Redesigning a minibinder against an Acinetobacter phage connector protein

The target is the phage gp6-like head-tail connector protein from Acinetobacter.

Target sequence: MSDYNITLEKLKQYLSVVHSRDDQFIESLIQVAIEDVQNCIDRRFDDPTTWGNIALVDPSNNIPAPLEAAVKMVVDDLYHNRSTQFDKSLFDNKTFTRLFSPYRKMGV

Starting binder sequence: SSPAEEAEEAAIFRQLRRRAPELLPTFFLILIANWEHEQALASGDPKDIRRTRRELDRLIRKFERELRRAQ

Here is the predicted structure of the unmutated complex.
């Protein structure tokens, strides 16, 4: 169905890919990533009942910026890394909490 | 978001995808909640600002609990 205006051109810019050799591959990853993000959060972009009855897809077929960002990050991962390895030994609560400081806006 | 914020989000995503993918659902929800809070700040509606701040804080605490369990 729709790519929610998450286009090949947007992804090539995000990935910094200047050649066209992987165009068809990147296009296929966009569709996979859209499905992957939706399954991950257990919500459908085009189904308001999964979002508290709020329509996220606007009349121009765009989704909110954070969801587009999530799709791009998944495409980037799929494009550069065919496998995901799990290694818990490097996580430290203190270090990881510091990584979330951008989301902690005081007084607002 | 700023380019610096986007780079931080991508760095966090890469670490989670590789090291703790079970935390990705809450991470993505935090991105959404942060965006909703930013929209509320721009609108200036005090009720929306408080509501979205509470939800964002709730999700961050949830993520911190999940991170502790994953270690």
């Amino acid at each position: 169905m729709s790519d929610y205006n998450i286009t090949l051109e947007k992804l090539k810019q995000y990935l910094s890919v200047v050649h066209s050799r992987d165009d068809q591959f990147i296009e296929s990853l966009i569709q996979v990533a859209i499905e992957d993000v939706q399954n991950c959060i257990d919500r459908r972009f085009d189904d308001p009942t999964t979002w508290g009855n709020i329509a996220l897809v606007d009349p121009s077929n765009n989704i909110p910026a954070p969801l587009e960002a999530a799709v791009k990050m998944v495409v980037d991962d799929l494009y550069h890394n065919r496998s995901t390895q799990f290694d818990k030994s490097l996580f430290d609560n203190k270090t990881f909490t510091r990584l979330f400081s951008p989301y902690r806006k005081m007084g607002v | 978001s700023s380019p610096a914020e986007e780079a931080e989000e991508a760095a966090i995503f890469r670490q989670l995808r590789r090291r703790a993918p079970e935390l990705l659902p809450t991470f993505f929800l935090i991105l959404i909640a942060n965006w909703e809070h930013e929209q509320a700040l721009a609108s200036g509606d005090p009720k929306d600002i408080r509501r979205t701040r509470r939800e964002l804080d709730r999700l961050i605490r949830k993520f911190e609990r999940e991170l502790r369990r994953a270690q």

The structures and binding effects described here may be plausible, but all are computed rather than measured.

What does Q71A do at the binder's tail, where Gln71 grazes the target's Phe91 and Asp92? It comes out behind in the prediction, so the starting sequence remains the working design. Ala71 makes no lasting contact, which suggests that even the light touch of the longer, polar glutamine is worth something.

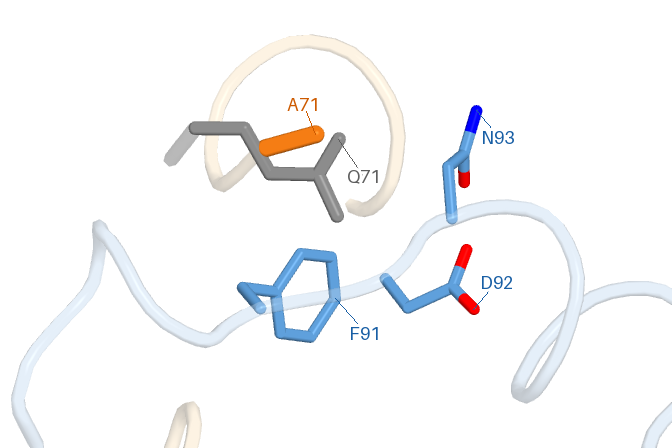
Q71A near target Phe91, Asp92 and Asn93, with the old side chain in gray, the new one in orange and target residues in blue. Only one of the repeated predictions is pictured each time, with dashes for its possible hydrogen bonds; the text counts only contacts that most of the models share.

How about F27V, in the binder's second helix, where Phe27 rests against the target's Phe100? This round comes out far behind in the prediction and is discarded. Val27 still reaches Phe100, while contacts shift along the binder's other helices. Valine probably fills the space less well than an aromatic ring, and its branching close to the backbone is less suited to a helix.

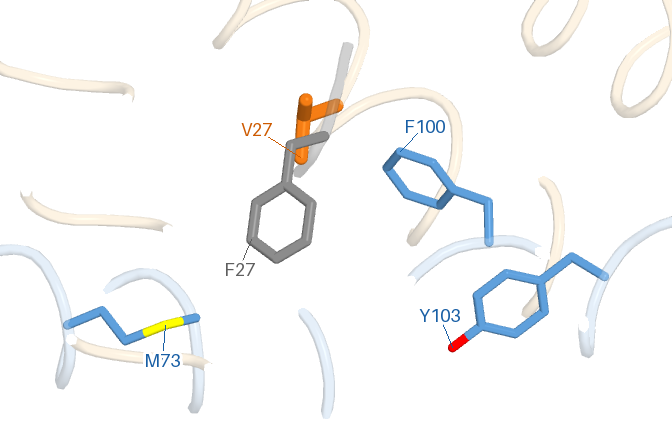
F27V with target Met73, Phe100 and Tyr103.

What happens with L29N, which puts a polar amide where the binder's Leu29 leans on the target's Arg43? The two designs come out about level in the prediction, and leucine stays. Asn29 only brushes target Ile41 and Arg43, and the binder's neighboring Phe28 loses touch with target Val37. Leucine apparently contributes little here.

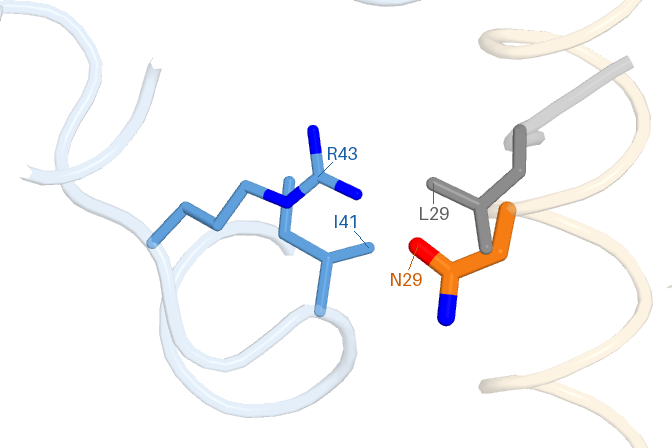
L29N beside target Ile41 and Arg43.

How does R18H+L31I fare? The binder's Arg18, in the first helix, skims target Thr84 and Phe86, and its Leu31, in the second, skims target Pro66 and Met73. The prediction puts the pair far behind, and neither is kept. His18 hydrogen-bonds to target Asp77 and Ile31 settles on Pro66, but binder Phe13, Ala20 and Phe28 lose their contacts with target Asp77, Phe91 and Val37, respectively. The new interactions may come at the expense of the surrounding fit, though either replacement could be responsible.

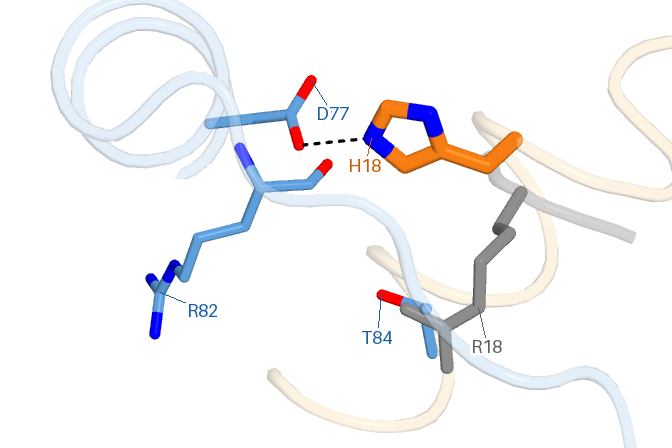
R18H with target Asp77, Arg82 and Thr84, the old binder overlaid on the new pose.

What follows from L16M+L29G, given that the binder's Leu16, in the first helix, lies against target Phe91 and its Leu29 against target Arg43? The variant comes out behind in the prediction, so both leucines remain. Neither Met16 nor Gly29 holds a steady contact, and binder Arg19 also comes off Phe91. Flexible methionine may settle less readily on that ring, and glycine can loosen a helix, but this round cannot separate the effects.

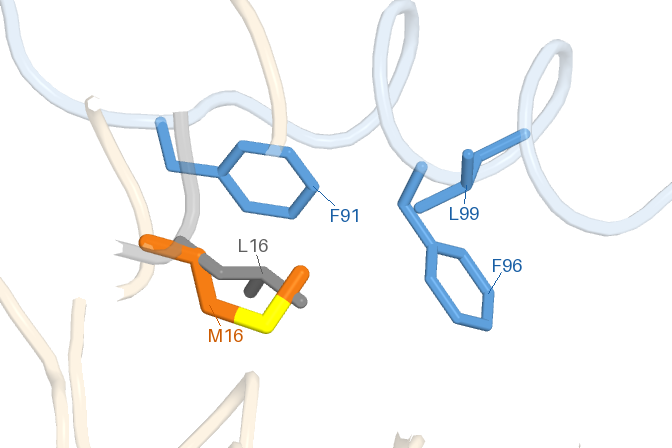
L16M with target Phe91, Phe96 and Leu99.

Does L24K+R53L make a difference? The binder's Leu24, in the second helix, just reaches target Cys40, and its Arg53, in the third, just reaches target Tyr103. The pair falls behind in the prediction and is set aside. Lys24 presses on Cys40 and forms a salt bridge with target Asp36, while binder Arg17 loses its own bridge to that residue. Leu53 has no stable partner. The lysine may simply take over an existing charge pairing without adding anything.

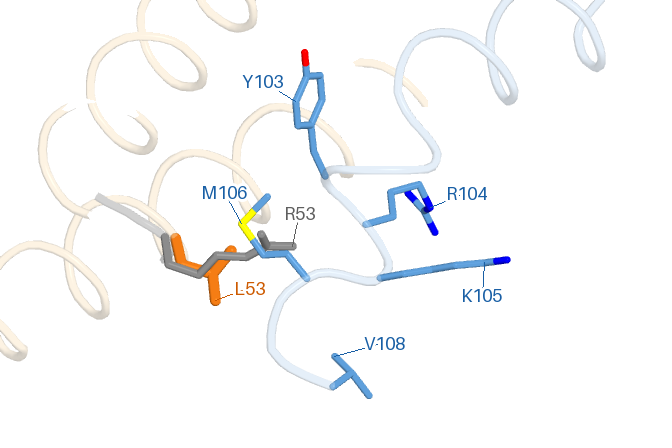
R53L with target Tyr103, Arg104, Lys105, Met106 and Val108.

What about R17H, in the binder's first helix, where Arg17 forms salt bridges with the target's Asp36 and Asp77? Histidine comes out behind in the prediction, and arginine is retained. His17 hydrogen-bonds to Asp77, but the salt bridges are gone, and binder Leu16 and Ala20 part from target Phe91. Histidine is shorter and mostly uncharged, which likely makes it a poorer match for this acidic patch.

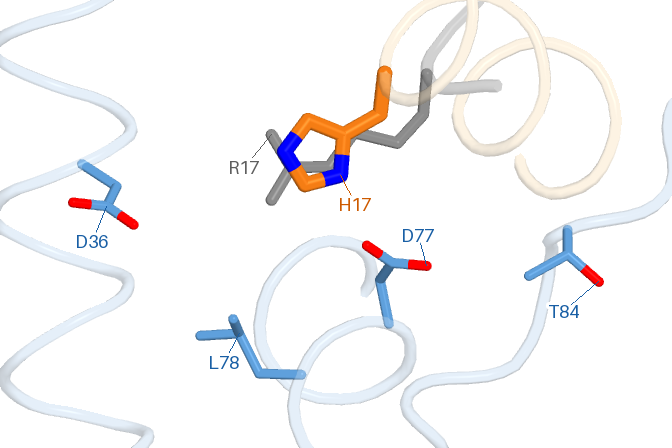
R17H among target Asp36, Asp77, Leu78 and Thr84.

Where does R19K+L31M land? The binder's Arg19 sits against target Phe91, while its Leu31 makes only glancing contact with target Pro66 and Met73. This pair comes out ahead in the prediction and becomes the working design. Lys19 keeps the Phe91 contact, and Met31 now nestles against both Pro66 and Met73. Methionine's longer, unbranched side chain plausibly closes a hydrophobic gap, although neither replacement is tested alone, so the credit belongs to the pair.

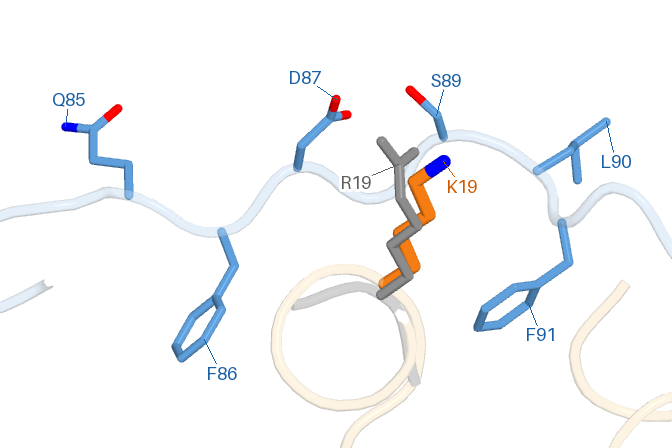
R19K with target Gln85, Phe86, Asp87, Ser89, Leu90 and Phe91.

What is the effect of L24F+F63Y? The binder's Leu24 lies at the edge of target Cys40, and its Phe63, in the third helix, meets target Phe100. In the prediction the variant comes out far behind, leaving the working design as it is. No reliable bound arrangement emerges, so there are no new contacts to interpret. A bulky ring at position 24 or a hydroxyl in the nonpolar contact at position 63 could be the cause, but both are guesses.

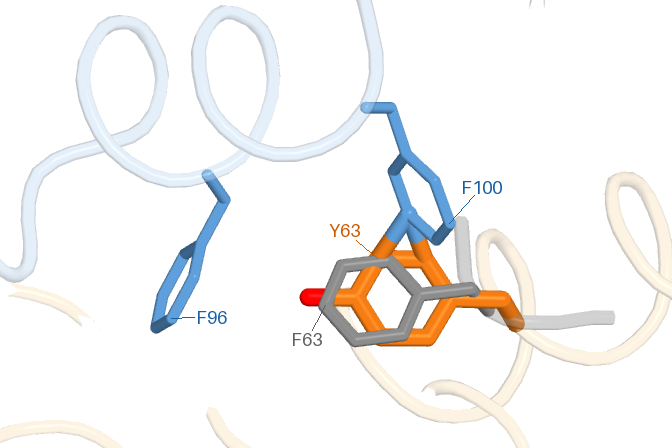
F63Y with target Phe96 and Phe100.

How does L29F compare, when Leu29 in the working design rests on the target's Ile41? Phenylalanine comes out ahead in the prediction and is carried forward with Lys19 and Met31. Phe29 covers both Ile41 and Arg43 of the target, although binder Phe13 slips off target Asp77. A broad, flat ring can lie across a hydrophobic side chain and an arginine together, which may explain why it improves a position where leucine and asparagine are about equal.

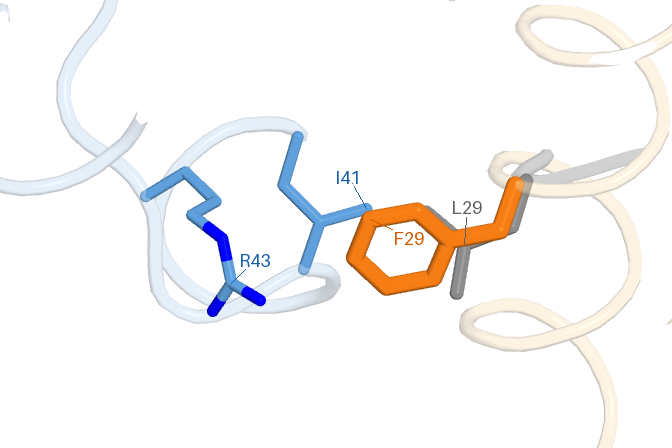
L29F beside target Ile41 and Arg43.

What comes of R17L+K19R? The binder's Arg17 pairs with target Asp36 and Asp77, and its Lys19 now only grazes the target loop at Asp87, Lys88 and Ser89. The round ends behind in the prediction, and neither replacement is adopted. Arg19 lies along target Asp87, Leu90 and Phe91, while Leu17 touches Asp77 but cannot form salt bridges. Losing the charge at position 17 probably outweighs the added loop contact, in keeping with the histidine result.

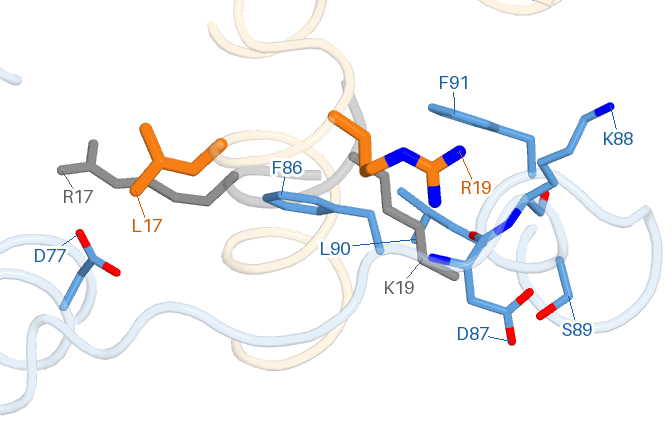
R17L+K19R with target Asp77 and the loop from Phe86 to Phe91.

And E9M+L16F, both in the binder's first helix? Glu9 hydrogen-bonds to the target's Tyr103, and Leu16 sits on the target's Phe91. Together the replacements come out far behind in the prediction and are dropped. Met9 trades the hydrogen bond for contact with target Leu99, Phe16 stays on Phe91, and binder Ile30 and Ile60 lose target Tyr103 and Arg104, respectively. Glu9 may help hold that end of the target in place, though the added bulk at position 16 could also matter.

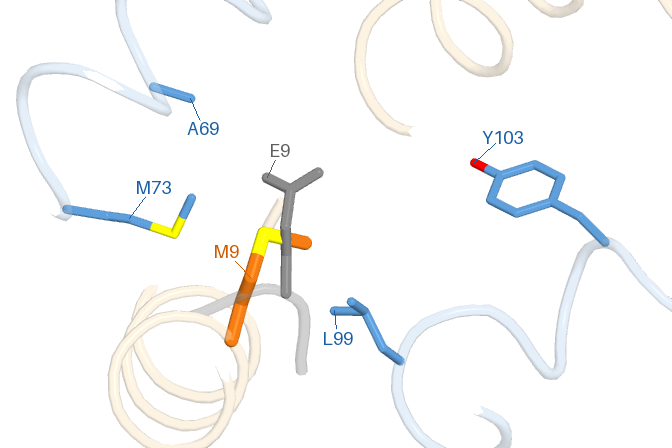
E9M with target Ala69, Met73, Leu99 and Tyr103.

Does L24M matter, with the binder's Leu24 hardly in contact with target Cys40? It comes out far behind in the prediction, so leucine stays. Met24 touches Cys40 just as faintly. Elsewhere, binder Glu9 loses its hydrogen bond to target Tyr103, and binder Arg14 gains a salt bridge with target Asp76. The local contacts do not explain so large a drop.

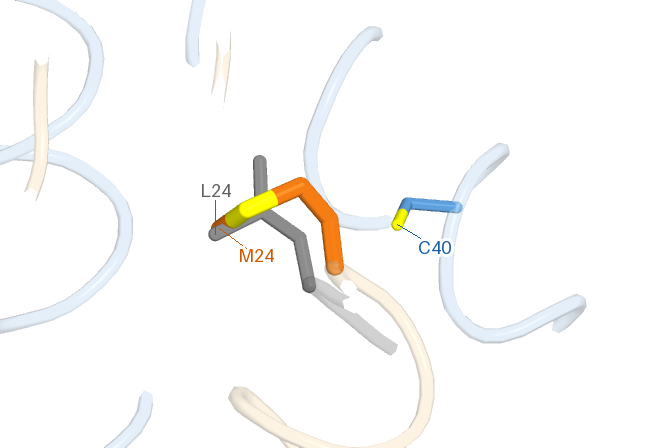
L24M next to target Cys40.

What does R17K do to the design, keeping the positive charge where the binder's Arg17 bridges target Asp36 and Asp77? The prediction places lysine behind, and the working design keeps arginine. Lys17 lies against Asp77 but forms neither salt bridge. Charge alone seems insufficient: arginine's longer reach and broad guanidinium group are probably what let it engage both acids at once.

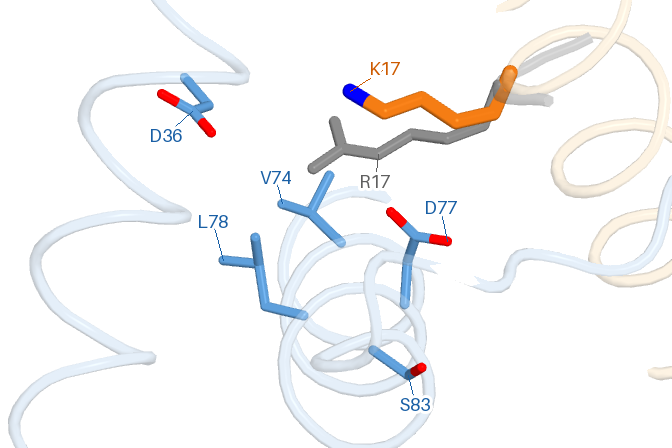
R17K with target Asp36, Val74, Asp77, Leu78 and Ser83.

How does the design respond to F29Y, which adds a hydroxyl to the binder ring lying across target Ile41 and Arg43? Tyrosine comes out behind in the prediction and is not kept. Tyr29 stays on Ile41 and hydrogen-bonds to its backbone, but no longer covers Arg43. Satisfying the hydroxyl may draw the ring out of position, costing more in packing than the hydrogen bond returns.

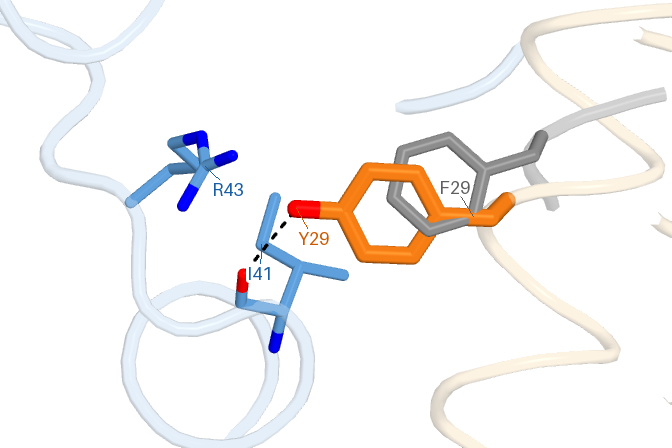
F29Y beside target Ile41 and Arg43.

What of P25F, early in the binder's second helix, where Pro25 fits against the target's Cys40? This replacement lands far behind in the prediction, and proline remains. The modelled complex is too uncertain to show what Phe25 touches. Proline is compact and often suits the first turn of a helix, so a large ring may crowd the target or alter the binder's local shape.

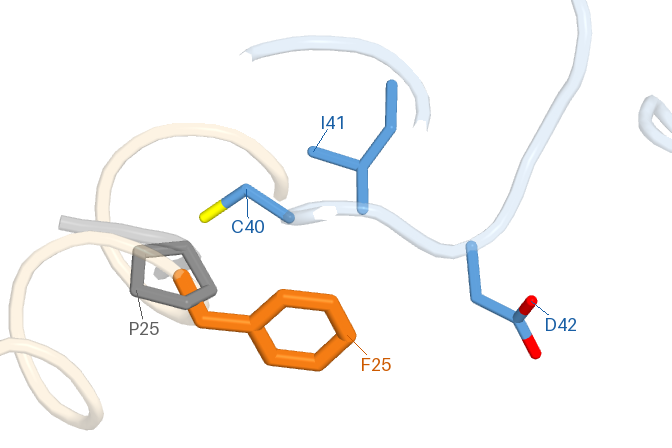
P25F with target Cys40, Ile41 and Asp42.

How does F13V+F29A turn out? The binder's Phe13, in the first helix, presses on target Met73 and Val74, and its Phe29 on target Ile41 and Arg43. The pair comes out far behind in the prediction, so both rings stay. Val13 reaches only Met73, Ala29 has no lasting contact, and the binder shifts on the target. Removing bulk from two helices likely unseats it, though the share due to each replacement is unknown.

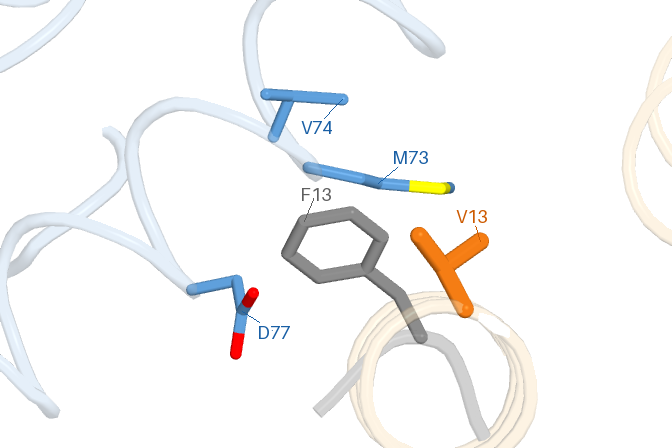
F13V with target Met73, Val74 and Asp77.

The best design overall carries R19K+L29F+L31M. It comes out far ahead of the starting binder in the prediction, with a confidently modelled interface.

Final binder sequence: SSPAEEAEEAAIFRQLRRKAPELLPTFFFIMIANWEHEQALASGDPKDIRRTRRELDRLIRKFERELRRAQ

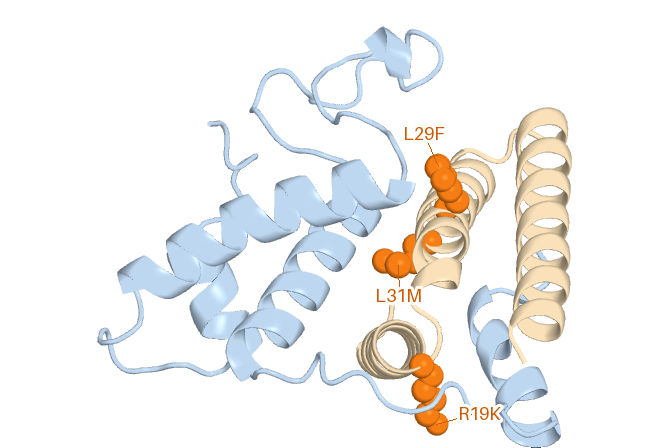
The whole final complex, with the target in pale blue, the binder in pale orange and the side chains of R19K+L29F+L31M as orange spheres.

For this target, the predictions favor a broad hydrophobic face with a well-placed arginine beside it. On the binder's second helix, that means compact Pro25 against target Cys40, an aromatic ring at position 27, and phenylalanine at position 29 across target Ile41 and Arg43. Binder Met31, favored together with Lys19, reaches target Pro66 and Met73. The binder's Phe28, Ile32 and Trp35 extend this face in the model, though no round tests them.

On the binder's first helix, Arg17 is preferred for spanning target Asp36 and Asp77. Around it, binder Phe13 covers target Met73 and Val74, binder Leu16 meets target Phe91, and binder Glu9 hydrogen-bonds to target Tyr103. From the third helix, binder Phe63 rests on target Phe100. Support for those four comes only from paired replacements.

The predictions argue against shrinking the binder's interface rings, replacing Arg17 even with lysine, putting a large ring at position 25 or adding a hydroxyl at position 29. They also favor leaving Leu24 alone, however little it seems to touch. Here a new hydrogen bond or salt bridge is no promise of better predicted binding, especially when existing contacts are lost along the way.